Side-chain changes in a nanobody modelled against a Cupriavidus RT0821/Lpp0805 family surface protein

Target sequence: MTSRNLLTALALCATLSGVTTPVDAYFEHPLSGTVIGSMNKTEKDELLRAVNGVLDDGADRTAVPWSYPATGSRTEIKGKLTPIKSTTDQGQSCRQLNIRLQRAQKSGNWTGWFCKQSDGRWLSRKVPN

Starting nanobody (VHH) sequence: EVQLVESGGGLVQPGGSLRLSCAASGFTVSIYDMAWFRQAPGKEREGVSGISSFFGSTYYADSVKGRFTISSDNAKNTVYLQMNSLRPEDTAVYYCARADYPDPDGFFGSPFHYWGKGTLVTVSS

The site lay on target strand residues P65, W66, K78, G79, K80, T82, I84, N98, R100, L101, Q102, N109, W110 and T111, together with loop residues R61, T62 and A63. Numbering runs sequentially along each chain rather than by an antibody scheme, and every change refers to the nanobody. All structures and effects were computed, and none was measured experimentally.

In the starting model, CDR1 residues I31 and Y32 hydrogen-bonded to target K80 and A63, respectively, and D33 formed salt bridges with target K80 and R100. In CDR2, F54 and F55 covered target K78–K80. In CDR3, D100 and H113 engaged target R61, Y101 lay against target I84 and N98, and P102 against target R100 and N109. This nanobody was the first working design, and each new design was made from and compared with the working design of the time.

S52I, in CDR2, was predicted to impair binding. Both serine and isoleucine only grazed target R100, but nanobody F54 lost its packing against target K80. A branched hydrocarbon may suit the edge of an arginine less well than a small hydroxyl does.

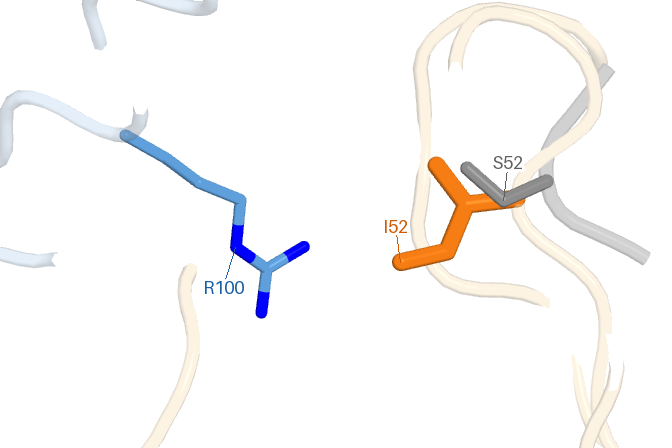
S52I beside target R100, with the old side chain in gray, the new one in orange and target residues in blue. The close-ups each come from a single predicted structure, whose polar contacts are dashed; a bond that most other predictions lack is treated as absent in the text.

I31W/Y101Q/Y114Q was expected to hurt severely, and no reliable binding pose emerged. I31 had made a backbone hydrogen bond to target K80, Y101 had rested on target I84 and N98, and Y114 had been marginal to target R61. Added bulk in CDR1 or the loss of aromatic surface in CDR3 could have been responsible.

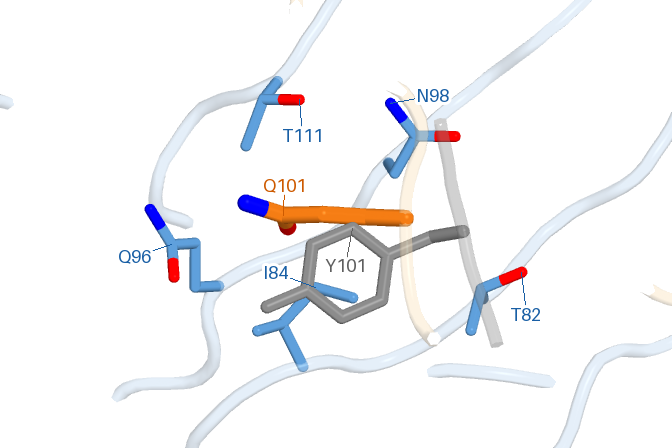
Y101Q with target T82, I84, Q96, N98 and T111.

F55Y was predicted to destabilize the complex. The phenylalanine had spanned target K78, G79, K80, R100 and Q102, whereas tyrosine touched only target R100 and S107. The extra hydroxyl apparently could not be accommodated with the ring in its original place.

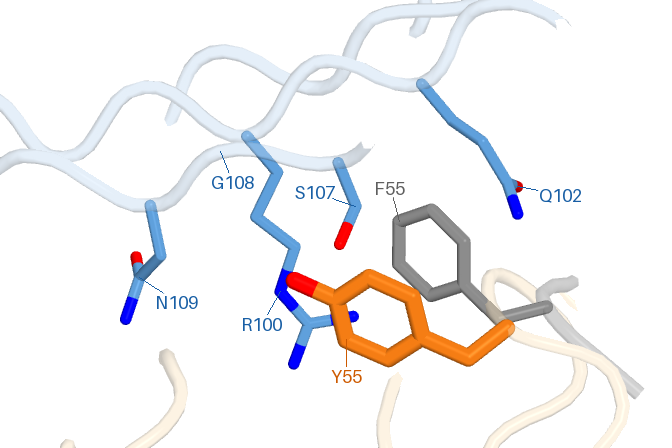
F55Y with target R100, Q102, S107, G108 and N109, the old nanobody superposed on the new pose.

I31F/F54L/Y114D was expected to reduce affinity sharply. The complex could not be modelled with confidence, leaving no new contacts to examine. Besides enlarging residue 31 and placing an acid near target R61, the changes removed the F54 ring from target P65 and K78–K80, but their separate effects were unresolved.

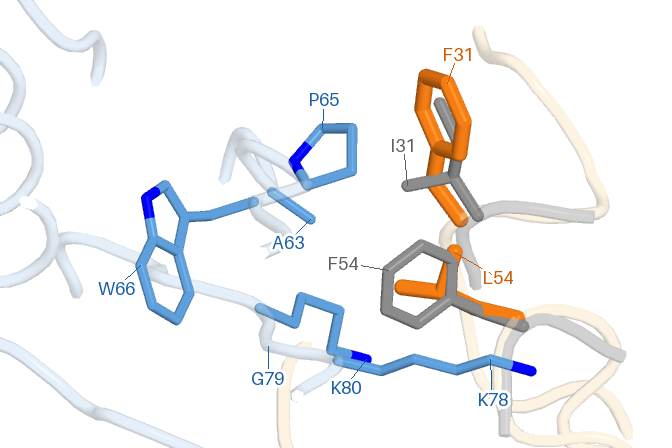
F54L and I31F with target A63, P65, W66, K78, G79 and K80.

P102F, in CDR3, was predicted to improve binding. Phenylalanine preserved the packing of proline against target R100 and N109 and added a backbone hydrogen bond to N109. Proline has no amide hydrogen, so replacing it plausibly freed the main chain to pair with the target strand. This became the working design.

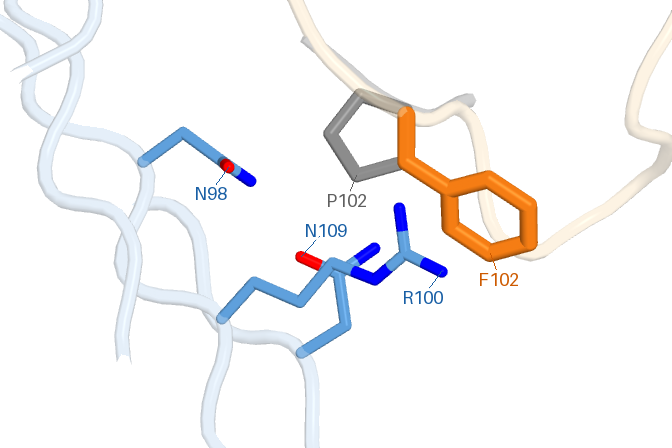
P102F with target N98, R100 and N109.

H113D was expected to hurt. Histidine had both hydrogen-bonded to and packed against target R61, and aspartate exchanged these contacts for a salt bridge. Charge pairing at an exposed arginine may not have repaid the lost ring contact, particularly with nanobody D100 already supplying an acid there.

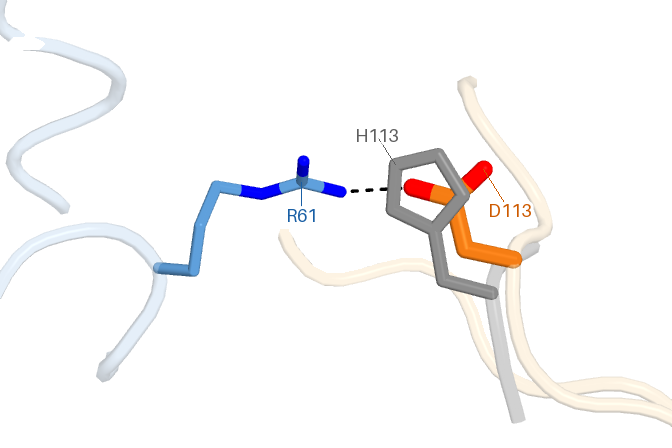
H113D with target R61.

F55Y, now in the F102 background, was predicted to impair binding severely. F55 had by then added a backbone hydrogen bond to target Q102 to its packing, whereas the tyrosine variant had no dependable pose. This again suggested little room for a hydroxyl.

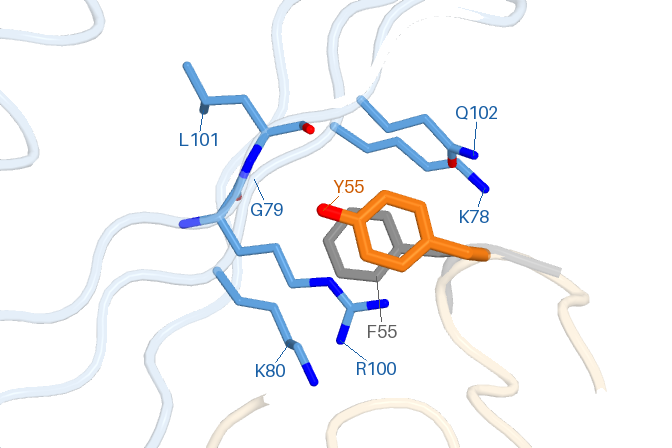
F55Y with target K78, G79, K80, R100, L101 and Q102, the variant superposed on the earlier design's pose.

F55L was predicted to destabilize the complex markedly. Leucine reached the same target residues as phenylalanine, but the backbone hydrogen bond to target Q102 disappeared and nanobody F54 lost contact with target G79. Hydrophobicity alone seemed insufficient, and a flat ring may fit better over the glycine and between the long side chains around it.

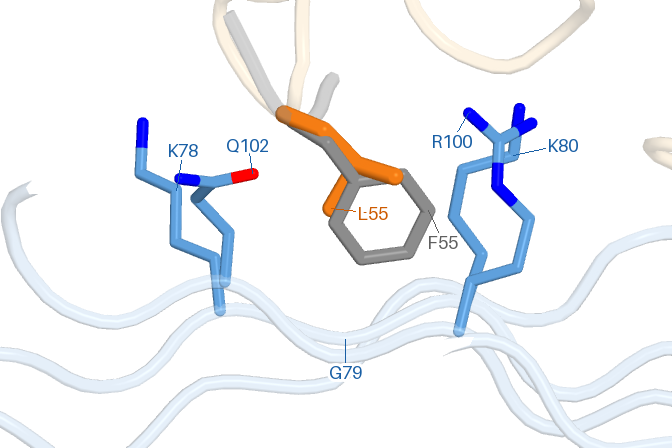
F55L with target K78, G79, K80, R100 and Q102, the old nanobody superposed on the new pose.

G56S/D103S/G109S was expected to enhance affinity. Nanobody residues 56 and 109 made no consistent target contact before or after, and residue 103 remained at the fringe of target N109. Elsewhere, nanobody Y59 gained a hydrogen bond to target R100, while F54 lost its packing on target K80. Replacing glycines may have steadied CDR2 and CDR3, although no single change could be credited. All three were carried forward.

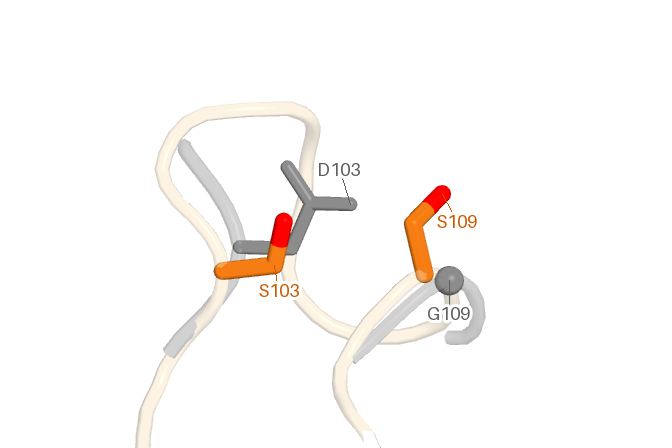
D103S and G109S, with no target residue close enough to be drawn.

F102V was predicted to stabilize the complex. Valine retained the packing on target R100 and the backbone hydrogen bond to target N109, while nanobody H113 lost its hydrogen bond to target R61. The contacts did not explain the gain, though a β-branched residue might favor an extended backbone beside the target strand. V102 entered the working design.

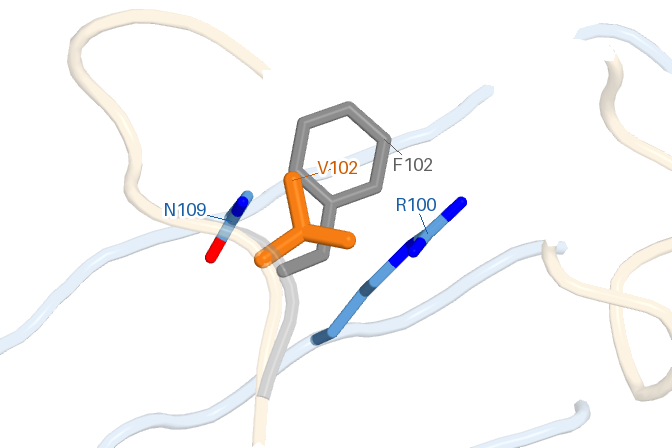
F102V with target R100 and N109.

Y114G was expected to reduce affinity greatly. In the working design, Y114 hydrogen-bonded to target R61, which glycine did not reach. Nanobody Y32, S52 and H113 also lost contacts with target A63, R100 and R61, respectively, although F54 gained packing on target K80 and F112 on target R61. Such dispersed effects suggested that the tyrosine also supported the base of CDR3.

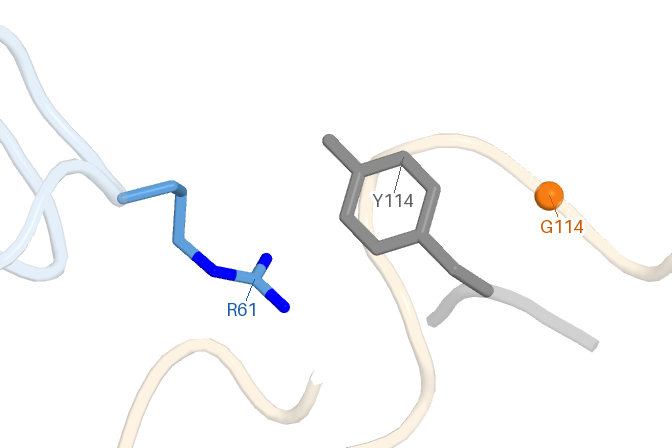
Y114G with target R61.

F54L/D100E/V102W was predicted to impair binding substantially. L54 touched only target K80, giving up the packing on target P65 and K78 and the backbone hydrogen bond to K78. E100 remained against target R61 without the salt bridge. W102 kept the contacts of valine and added packing on target N109, but nanobody P104 lost target N109 and W110, and Y101 lost target T82. Any of the three changes could have contributed.

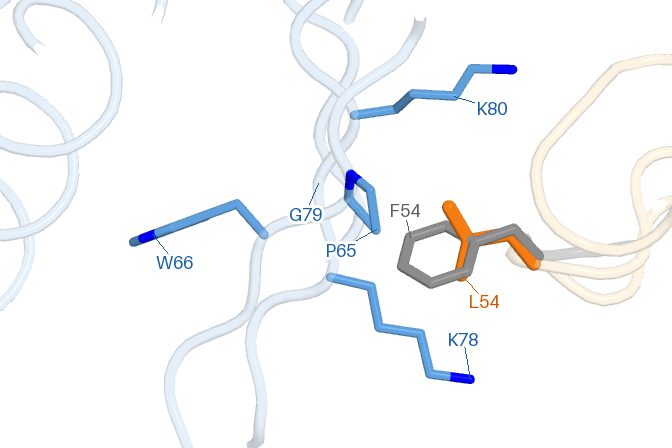
F54L with target P65, W66, K78, G79 and K80.

A99S was expected to leave affinity essentially unchanged. Neither residue at this CDR3 position made a persistent target contact, so the hydroxyl presumably found no partner across the interface. The working design kept alanine.

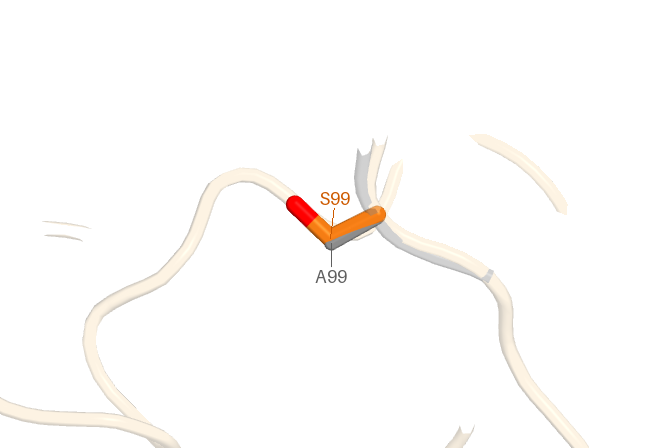
A99S, with no target residue close enough to be drawn.

S52R/F55E/H113D was predicted to destabilize the complex strongly. S52 had come to hydrogen-bond with target R100, which the like-charged R52 scarcely reached. E55 and D113 formed salt bridges with target R100 and R61, respectively, in place of their ring contacts. The pose shifted: nanobody F54 moved from target P65 onto R100 and lost its hydrogen bond to target K78, and Y32 lost its bond to target A63. The new ion pairs apparently could not offset the combined losses.

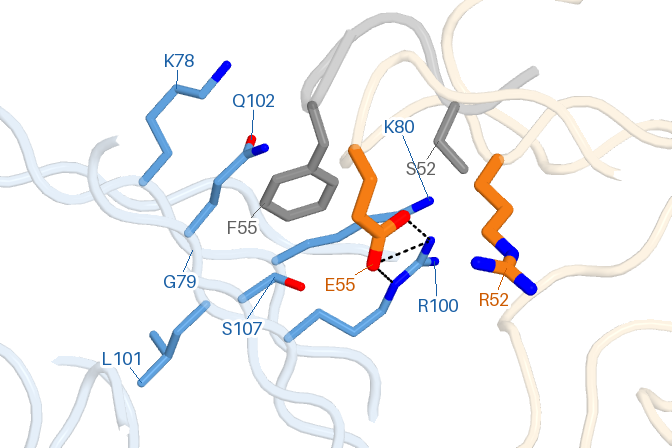
F55E and S52R with target K78, G79, K80, R100, L101, Q102 and S107.

For D105E, little effect on binding was predicted. This CDR3 residue had no steady contact with the target in either form, and the change conserved its charge. It was not adopted.

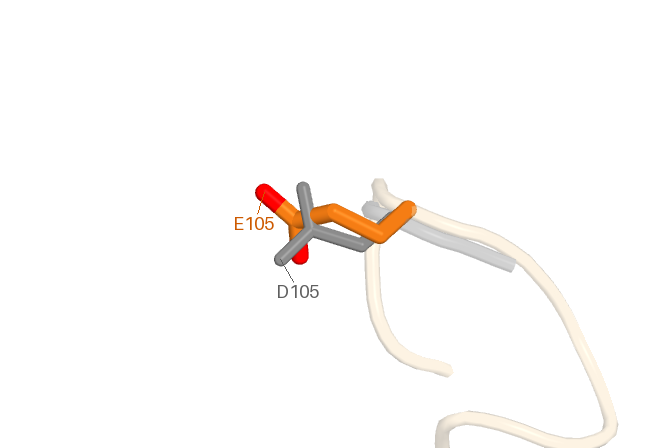
D105E, with no target residue close enough to be drawn.

D33E/S57N/V102I was expected to hurt. D33 had bridged target K80 and R100, whereas the longer glutamate paired only with K80. N57 hydrogen-bonded to target Q102 instead of R100, and I102 reproduced the contacts of valine. Nanobody S52 lost its bond to target R100 and P104 its packing on target W110, while F54 regained target K80. Erosion of the polar network around R100 was a plausible cause, though no change was isolated.

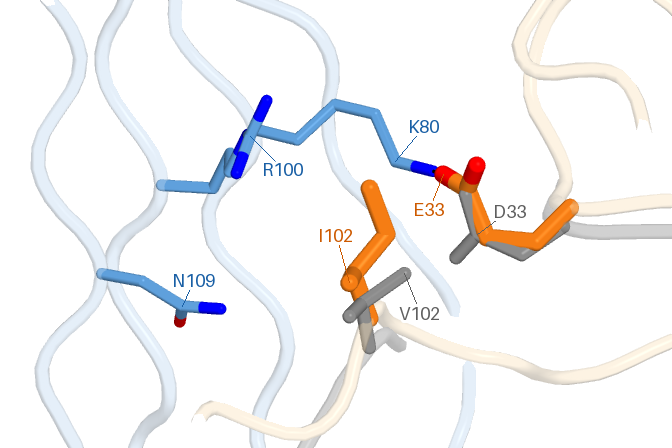
V102I and D33E with target K80, R100 and N109.

The best design overall combined G56S/P102V/D103S/G109S. It was predicted to bind far better than the starting nanobody, with a confidently modelled interface.

Final nanobody sequence: EVQLVESGGGLVQPGGSLRLSCAASGFTVSIYDMAWFRQAPGKEREGVSGISSFFSSTYYADSVKGRFTISSDNAKNTVYLQMNSLRPEDTAVYYCARADYVSPDGFFSSPFHYWGKGTLVTVSS

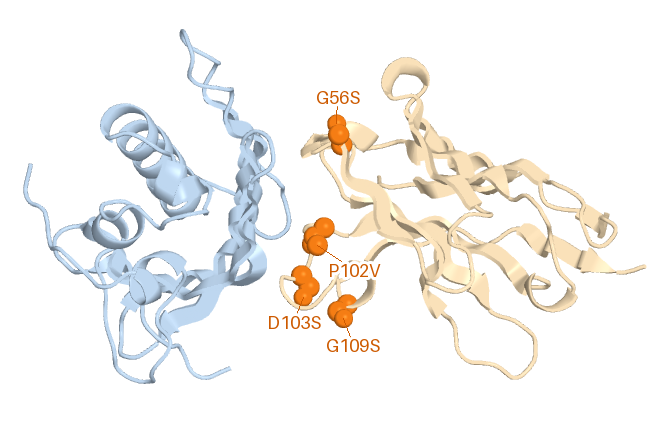
The final complex, with the target in pale blue, the nanobody in pale orange and side chains differing from the start as orange spheres.

Taken together, the predictions favored a nanobody that covers the target's K78–K80 strand with aromatic rings and surrounds its basic residues with well-placed polar groups. Phenylalanine was clearly preferred at nanobody position 55, and F54 against target P65 and K78 appeared worth keeping, although it was only changed in combination. Target R100 was best served by D33, which also reached target K80, and by the hydroxyls of S52, S57 and Y59. At nanobody position 102, the models favored a residue able to hydrogen-bond to target N109 through its backbone, with valine ahead of phenylalanine and phenylalanine ahead of proline, flanked by Y101 on target T82, I84 and N98 and by P104 on target N109 and W110. Target R61 was held by D100, H113 and Y114. The predictions argued against bulk at nanobody position 52, tyrosine or leucine at 55, glycine at 114, and trading ring contacts for acids merely because the site is positively charged.